The target is a rhodanese domain-containing protein from Pseudomonadota.

Target sequence: MNASDRIPYQCISPVQAVELLRQEVSLTIFDVRDLVSYRQGHIEGAAQLSEERVLAWIKRLPKEQPLLIYCYHGNASQTYAQMFSDFRFQRVFSVDGGYEKLVAALA

Starting antibody Fv, numbered sequentially along each chain: VH: QVQLQESGPGLVKPSETLSLTCTVSGFDIEDSLWHWVRQAPGKGLEWLGVINDTGNIDYNTPFTSRLTISVDTSKNQFSLKLSSVTAADTAVYYCARRFLSYFDHWGQGTLVTVSS VL: EIVLTQSPDFQSVTPKEKVTITCRASQSVGYNFHWYQQKPDQSPKLLIKHASTLDSGIPSRFSGSGSGTDFTLTINSLEAEDAATYYCQQHNNQPITFGQGTKLEIK

Backbone model:
């Protein structure tokens, strides 16, 4: 019963993520890679997200806020996406292929 | 700094309701995901269910007709009621916090024995 | 429901040995796979999260590997305090499930 009340996150392709980045004026972007990688380069406007920070973001953001989450390869981003979905966020996206594929699609 | 503590009667008669409370300190209960897990003596761990900050509840399938999980934010507590208990419900009951997909904090557990 | 099958159920071990415990999932759990240690009369303690990441404060003699369906917990140079029961756990799918446990005893 309870699983049907949860809005699942969506895994999207890098191309779909680029479209979202270009079209959504209020998109929140999370980079769940380590801080060193984030500082070496990240998607413009992305906030670094970590285990220490995710609950604060969940408390701060409205549930309607569209969220795009990426990591190195598209695996860890799904774990974080699930966390937001468990708190009933309505539009949560995980990027397949991670940062490198996303950057390649932006080029 | 986050602590969870189970409390409740350690002995429950068959056919009655097992009732436990988990008191959370060091963290606001409405800001996380809270679970009950039990362990029959000498056996493995069994997930019972979860409650989130909005009261959305998910129960493990065998327990859907007997289990109620509730939250009391004013006391920073969440609770478990398991109705119609039998000897098979004798176990150590743990409350636990889920972070992402893992349990990062556990209570110390409380043994509940179902016996006449 | 995803069934986690651990091997072995029980192992009598000598200090300083390398110990390997396996867990097989009935279907892929990705990185939503974790290991716990439970000493007698204690609650479970998180050891390894996301298959291979040691939780804070866990000694480096513990390691985890694997992905998808086949996972391994390794203790390099066992210590007497490592005598405990070890459980794997998944939350790729609900219900959350645990392996049946692997008990390690010191010879």
């Amino acid at each position: 019963m309870n699983a049907s009340d949860r809005i699942p996150y969506q895994c999207i392709s890098p191309v779909q993520a680029v479209e979202l980045l270009r079209q959504e004026v209020s998109l929140t972007i999370f980079d769940v890679r380590d801080l060193v990688s984030y500082r070496q380069g990240h998607i413009e406007g992305a906030a670094q997200l970590s285990e220490e920070r995710v609950l604060a973001w969940i408390k701060r953001l409205p549930k309607e806020q569209p969220l795009l989450i990426y990591c190195y390869h598209g695996n860890a981003s799904q774990t974080y996406a699930q966390m937001f979905s468990d708190f009933r966020f309505q539009r949560v996206f995980s990027v397949d292929g991670g940062y490198e594929k996303l950057v390649a699609a932006l080029a | 700094q986050v602590q969870l503590q189970e409390s409740g009667p350690g002995l429950v008669k068959p056919s009655e309701t097992l009732s436990l409370t988990c008191t959370v300190s060091g963290f606001d209960i409405e800001d996380s995901l809270w679970h009950w897990v039990r362990q029959a003596p000498g056996k493995g761990l069994e997930w019972l269910g979860v409650i989130n900050d909005t009261g959305n509840i998910d129960y493990n399938t065998p327990f859907t007709s007997r289990l109620t999980i509730s939250v009391d934010t004013s006391k920073n507590q969440f609770s478990l009621k398991l109705s119609s208990v039998t000897a098979a419900d004798t176990a150590v009951y743990y409350c636990a916090r889920r972070f992402l997909s893992y349990f990062d904090h556990w209570g110390q557990g409380t043994l509940v024995t179902v016996s006449s | 429901e995803i069934v986690l099958t651990q091997s072995p159920d029980f192992q009598s071990v000598t200090p300083k040995e390398k110990v390997t415990i396996t867990c097989r999932a009935s279907q892929s759990v990705g990185y939503n796979f974790h290991w716990y240690q439970q000493k007698p009369d204690q609650s479970p303690k998180l050891l390894i999260k996301h298959a291979s990441t040691l939780d804070s404060g866990i000694p480096s003699r513990f390691s985890g590997s694997g992905s998808g369906t086949d996972f391994t917990l390794t203790i390099n140079s066992l210590e007497a305090e490592d005598a405990a029961t070890y459980y794997c756990q998944q939350h790729n799918n609900q219900p959350i499930t645990f392996g049946q446990g692997t008990k390690l005893e010191i010879k």

All the structures and binding effects described here are predicted by computation, and none has been measured.

## Heavy 31, 32, 52 and light 92

What comes of heavy D31->F + heavy S32->N + heavy N52->V + light N92->Q? In the starting design, heavy D31 forms a salt bridge with target K59, heavy S32 grazes target F87, and heavy N52 hydrogen-bonds to the backbone of target D86. Light N92 has no lasting contact.

The modelled interface improves greatly, and this mutant becomes the baseline, the design that subsequent replacements build on and are compared with. Heavy F31 lies against target K59, heavy V52 rests on target D86 and F87, and heavy N32 stays marginal. Light Q92 hydrogen-bonds to target Q78. Elsewhere, heavy D58 gains bonds to target S4 and R88, and the light H91 backbone to target Q82. Both nonpolar packing and added polar bonds may help, but no single replacement can be credited.

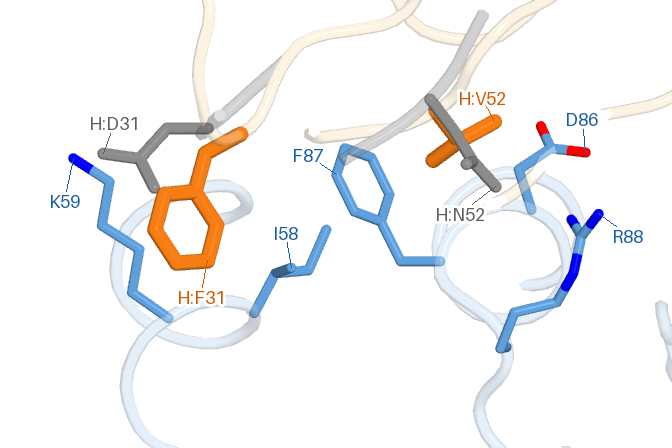
Heavy D31->F and heavy N52->V near target K59, D86 and F87, with old side chains gray, new ones orange and target residues blue. In every panel, a dashed line is a polar contact in that particular model; some don't hold up in repeat predictions, and the text doesn't count them.

## Light 31

Light Y31 rests against target N75, so what does light Y31->I do?

The modelled interface is essentially unchanged, and the baseline keeps tyrosine. Isoleucine also leans on N75, which suggests that this contact needs neither the ring nor its hydroxyl.

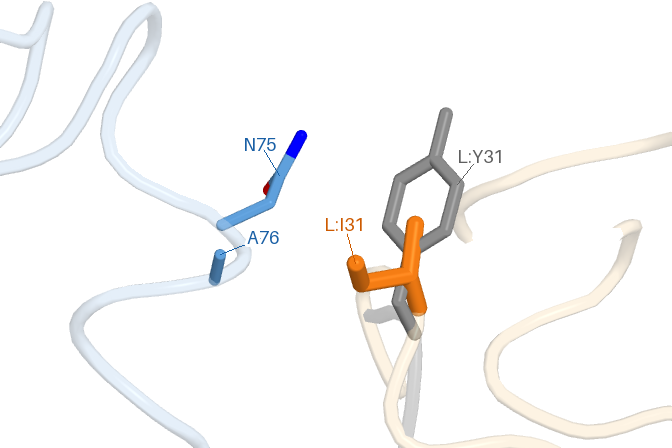
Light Y31->I beside target N75 and A76.

## Light 94

How does light Q94->G fare, given that the glutamine only brushes target R6 and D86?

The modelled interface deteriorates, so glutamine stays. Glycine makes no stable contact, and light H91 loses its packing and backbone hydrogen bond with target Q82, although heavy D53 now meets target F87. Glycine's flexibility may loosen CDR-L3, the loop that also carries light H91.

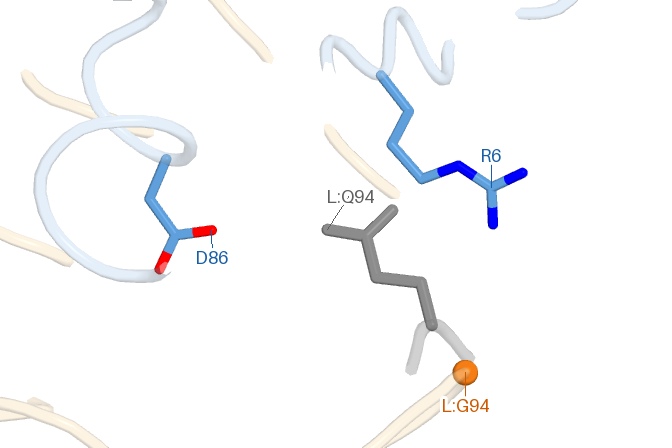
Light Q94->G with target R6 and D86.

## Heavy 58

Heavy D58 hydrogen-bonds to target S4 and forms a salt bridge with target R88. What happens when heavy D58->E lengthens it?

The modelled interface holds about level, and aspartate is retained. Glutamate pairs with target R6 instead, while light H91 loses its contacts with target Q82. With more than one target arginine nearby, either acid seems able to find a partner.

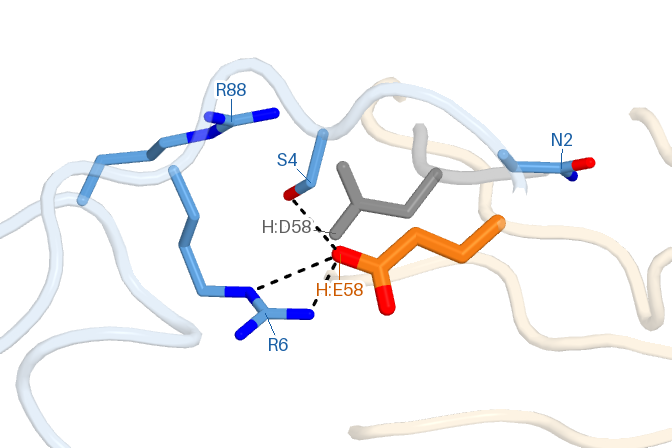
Heavy D58->E among target S4, R6 and R88.

## Light 92

What is the effect of light Q92->W, where the glutamine hydrogen-bonds to target Q78?

This replacement makes the modelled interface deteriorate and is dropped. Tryptophan lies against Q78 without the hydrogen bond, and heavy L33 loses its contact with target D86. The bulky ring probably fits this polar patch poorly and may shift the binder.

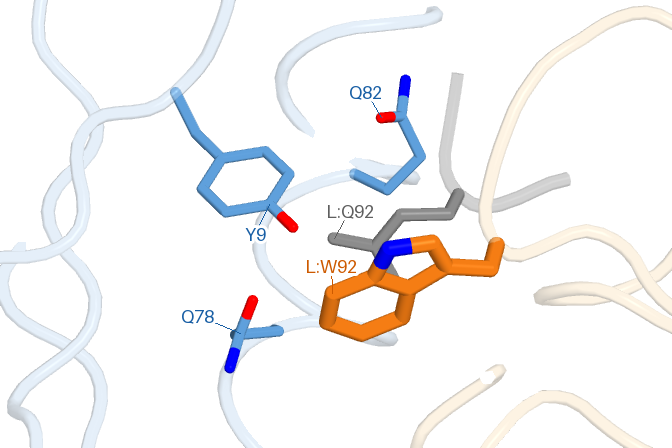
Light Q92->W near target Y9, Q78 and Q82.

## Heavy 31, 33, 101 and light 32

What follows from heavy F31->L + heavy L33->R + heavy S101->E + light N32->M? In the baseline, heavy F31 contacts target K59, and heavy L33 covers target M83, D86 and F87. Heavy S101 skims target T79 and Q82, and light N32 hydrogen-bonds to that same T79.

The modelled interface deteriorates sharply, and the baseline stands. The mutant cannot be placed reliably on the target, so there are no contacts to interpret. Burying an arginine against a largely nonpolar patch is one plausible cause, but any of the replacements could contribute.

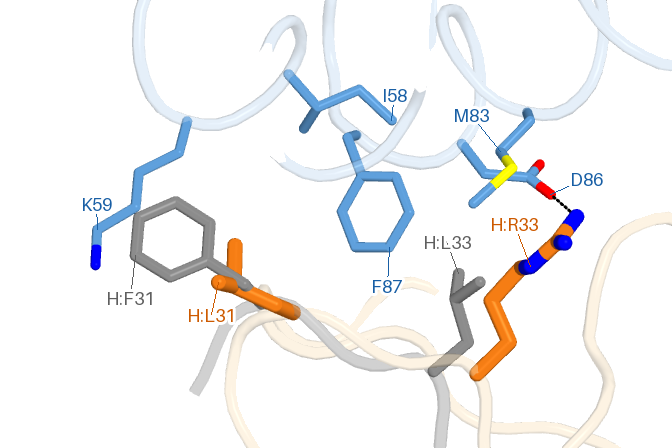
Heavy L33->R and heavy F31->L with target K59, M83, D86 and F87.

## Heavy 31

Heavy F31 lies along target K59. What does the larger ring of heavy F31->W bring?

There is little net change in the modelled interface, so phenylalanine remains. Tryptophan reaches target I58 and F87 as well as K59, but the light H91 backbone loses its hydrogen bond to target Q82. The site appears to have room for a bigger aromatic group without rewarding it.

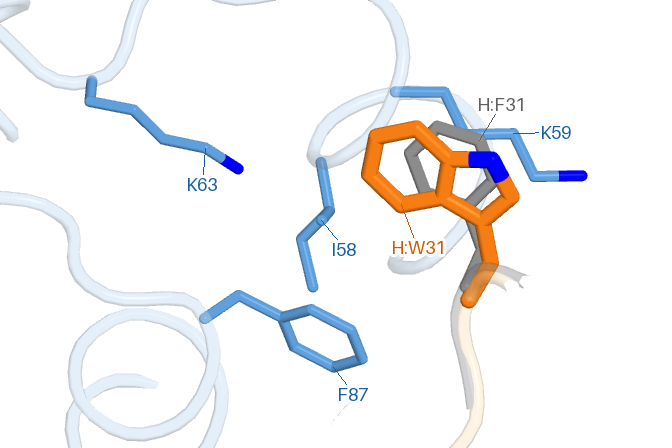
Heavy F31->W beside target I58, K59 and F87.

## Heavy 102

Heavy Y102 hydrogen-bonds to target E51 in the starting design but hardly reaches it in the baseline. How does heavy Y102->R turn out?

The modelled interface improves, making this mutant the new baseline. Arginine forms a salt bridge with E51. That pairing of opposite charges likely outweighs the loss of heavy L33's packing against target D86 and of heavy D58's hydrogen bond to target S4.

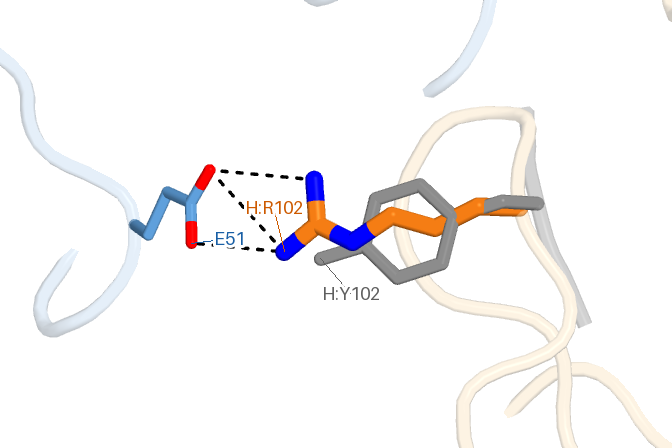
Heavy Y102->R next to target E51.

## Heavy 33

With heavy L33 now seated on target M83 and F87, what does heavy L33->F do?

A large deterioration of the modelled interface follows, and leucine is kept. Phenylalanine contacts target D86 and F87, but heavy N56 parts from target R88, and light H91 loses its hydrogen bonds to target Q82. The ring may be too large for this spot, displacing other parts of the binder.

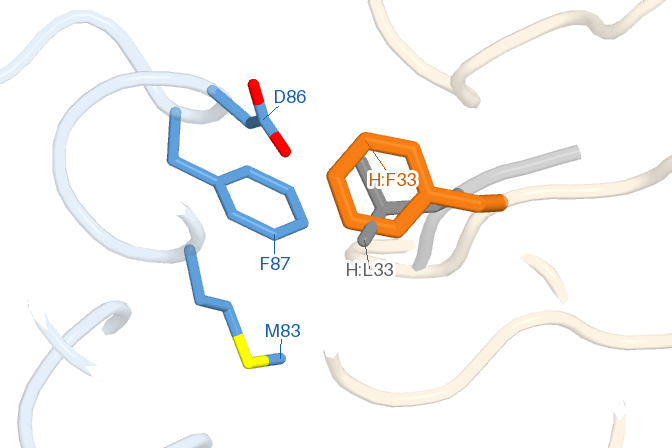
Heavy L33->F with target M83, D86 and F87.

## Heavy 56, 97, 100 and light 50

What about heavy N56->W + heavy R97->D + heavy L100->Q + light H50->T? Heavy N56 leans on target R88, and heavy L100 nestles among target E51, T79, Y80 and M83. Heavy R97 and light H50 only graze target L55 and T79, respectively.

Here the modelled interface deteriorates severely, and none of the replacements is carried forward. No dependable bound arrangement emerges. Putting polar glutamine in place of the well-packed leucine could be costly, though its effect cannot be separated from the others.

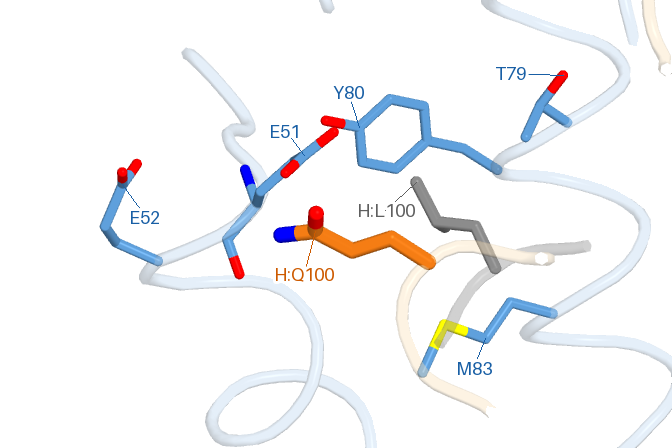
Heavy L100->Q, overlaid on the baseline's pose, with target E51, T79, Y80 and M83.

## Heavy 102 again

Heavy R102 forms a salt bridge with target E51. What happens with heavy R102->K, which keeps the charge?

The modelled interface deteriorates, so arginine stays. Lysine makes only glancing contact with E51. Positive charge alone seems insufficient, and the pairing probably depends on arginine's longer reach and broad, hydrogen-bonding guanidinium group.

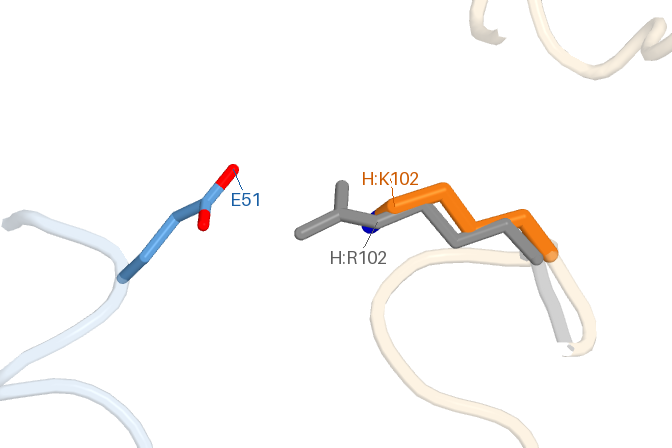
Heavy R102->K next to target E51.

## Light 92 again

In the current baseline, light Q92 hydrogen-bonds to target Y9. Where does light Q92->S lead?

It leaves the modelled interface about where it is, and the baseline keeps glutamine. Serine just brushes target Q82, and light H91 loses a hydrogen bond to that residue. Set beside the tryptophan mutant, this suggests that avoiding bulk matters more here than preserving glutamine's hydrogen bond.

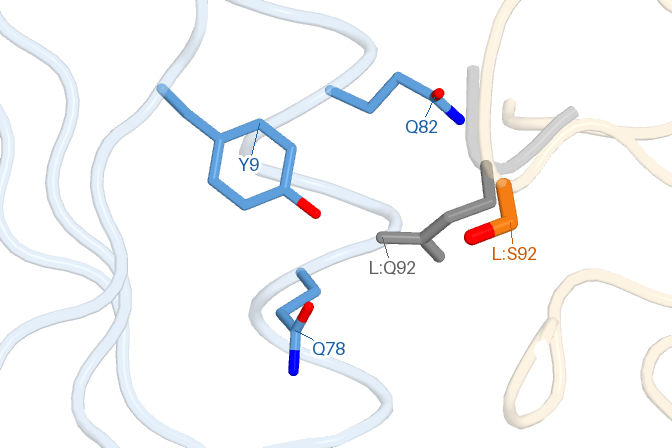
Light Q92->S near target Y9, Q78 and Q82.

## Heavy 98

What results from heavy R98->T, where the arginine forms a salt bridge with target D86?

The modelled interface improves, and the mutant takes over as the baseline. Threonine has no persistent target contact, but heavy L33 regains target D86, heavy N56 hydrogen-bonds to target D5, and heavy D58 recovers its bond to target S4. The shorter side chain may let neighbouring loops settle closer. A salt bridge does not always repay the cost of fitting a large charged group into an interface and stripping away its water.

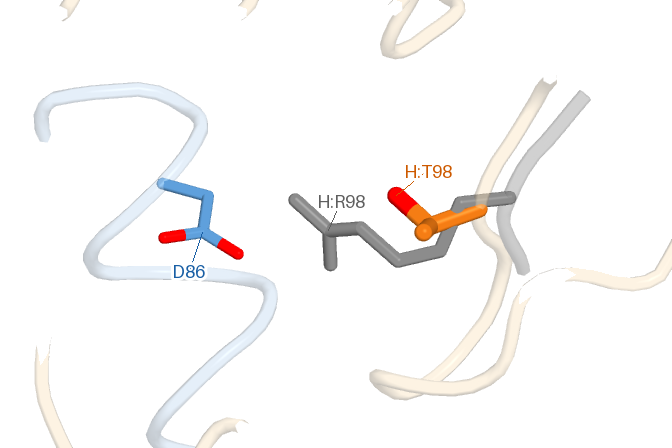
Heavy R98->T beside target D86.

## Heavy 33 again

Heavy L33 now sits against target D86 and F87. How does heavy L33->D fare?

The modelled interface deteriorates drastically, and leucine remains. The prediction gives no trustworthy placement for this mutant. Aspartate would remove nonpolar contact with F87 and put a negative charge beside D86, a likely source of repulsion.

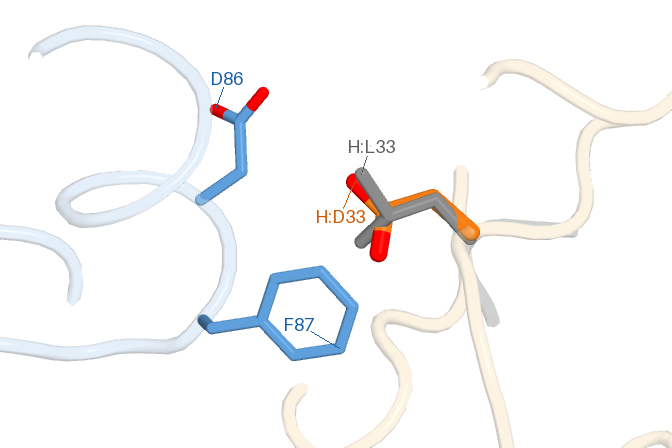
Heavy L33->D, overlaid on the baseline's pose, with target D86 and F87.

## Light 30

Light G30 scarcely meets target Q78, so what does adding a side chain through light G30->I do?

The modelled interface is much the same, and glycine is retained. Isoleucine rests on target N75, light Y31 reaches target A76, and the heavy L67 backbone hydrogen-bonds to target N2, while heavy D53 leaves target F87. The added contacts may be too peripheral to matter, or may be offset by that loss.

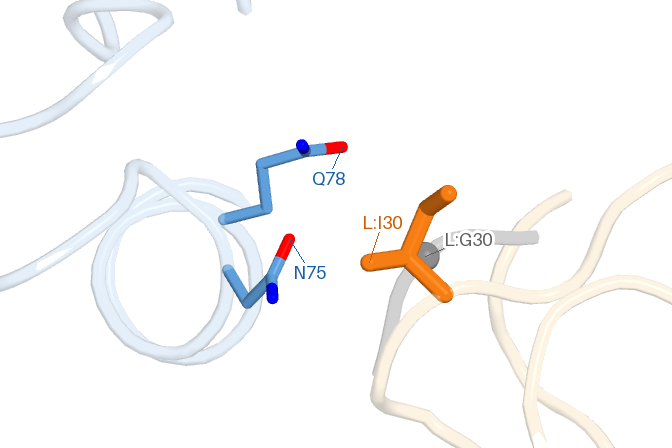
Light G30->I near target N75 and Q78.

## Heavy 57

Heavy I57 hydrogen-bonds through its backbone to target R88. What comes of heavy I57->T?

No appreciable change appears in the modelled interface, and isoleucine stays. Threonine makes the same bond, presumably because a backbone contact depends little on which of these side chains is attached.

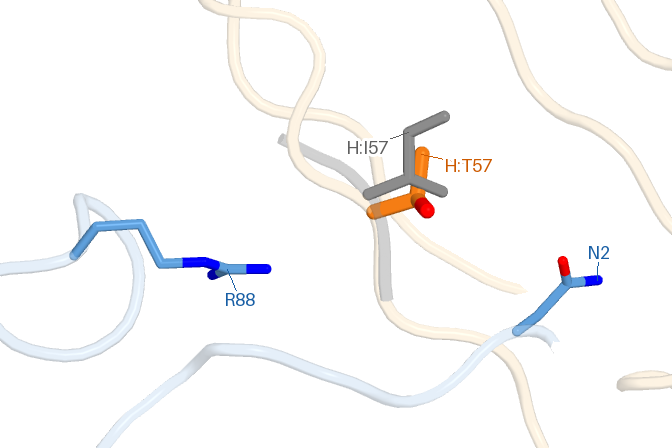
Heavy I57->T with target N2 and R88.

## The resulting design

Which design comes out best overall? It carries heavy D31->F + heavy S32->N + heavy N52->V + heavy R98->T + heavy Y102->R + light N92->Q. Its modelled interface is greatly improved over the start and is predicted with confidence.

Its sequence is: VH: QVQLQESGPGLVKPSETLSLTCTVSGFDIEFNLWHWVRQAPGKGLEWLGVIVDTGNIDYNTPFTSRLTISVDTSKNQFSLKLSSVTAADTAVYYCARTFLSRFDHWGQGTLVTVSS VL: EIVLTQSPDFQSVTPKEKVTITCRASQSVGYNFHWYQQKPDQSPKLLIKHASTLDSGIPSRFSGSGSGTDFTLTINSLEAEDAATYYCQQHQNQPITFGQGTKLEIK

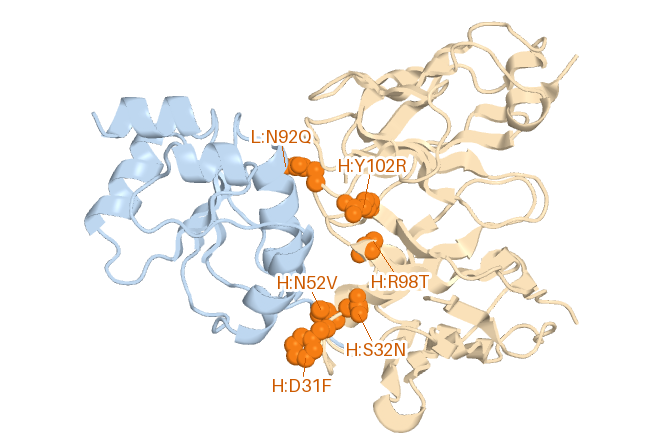
The whole final complex, with the target pale blue, the binder pale orange and side chains that differ from the start as orange spheres.

## What does this target want from a binder?

The predictions favor a nonpolar centre against the target's helices. Heavy F99 and L100 cover the surface around target V54, L55, Y80 and M83, though neither is tested alone. Heavy L33 and V52 meet target F87. Leucine at heavy 33 is the clearest preference, since both an aromatic ring and an acid are predicted to do far worse. At heavy 31, either phenylalanine or tryptophan serves against target K59.

Around that centre, the predictions favor well-placed polar groups. Arginine at heavy 102 suits target E51 better than tyrosine or lysine does, and either acid at heavy 58 finds a target arginine. Light N32, H91 and Q92 supply hydrogen bonds across target Y9, Q78, T79 and Q82. At heavy 98, threonine is preferred to arginine despite the lost salt bridge.

The predictions argue against added bulk or charge at heavy 33, tryptophan at light 92 and glycine at light 94. Extra contacts alone, as with isoleucine at light 30, bring no predicted gain, so each side chain is best judged by its effect on the whole interface.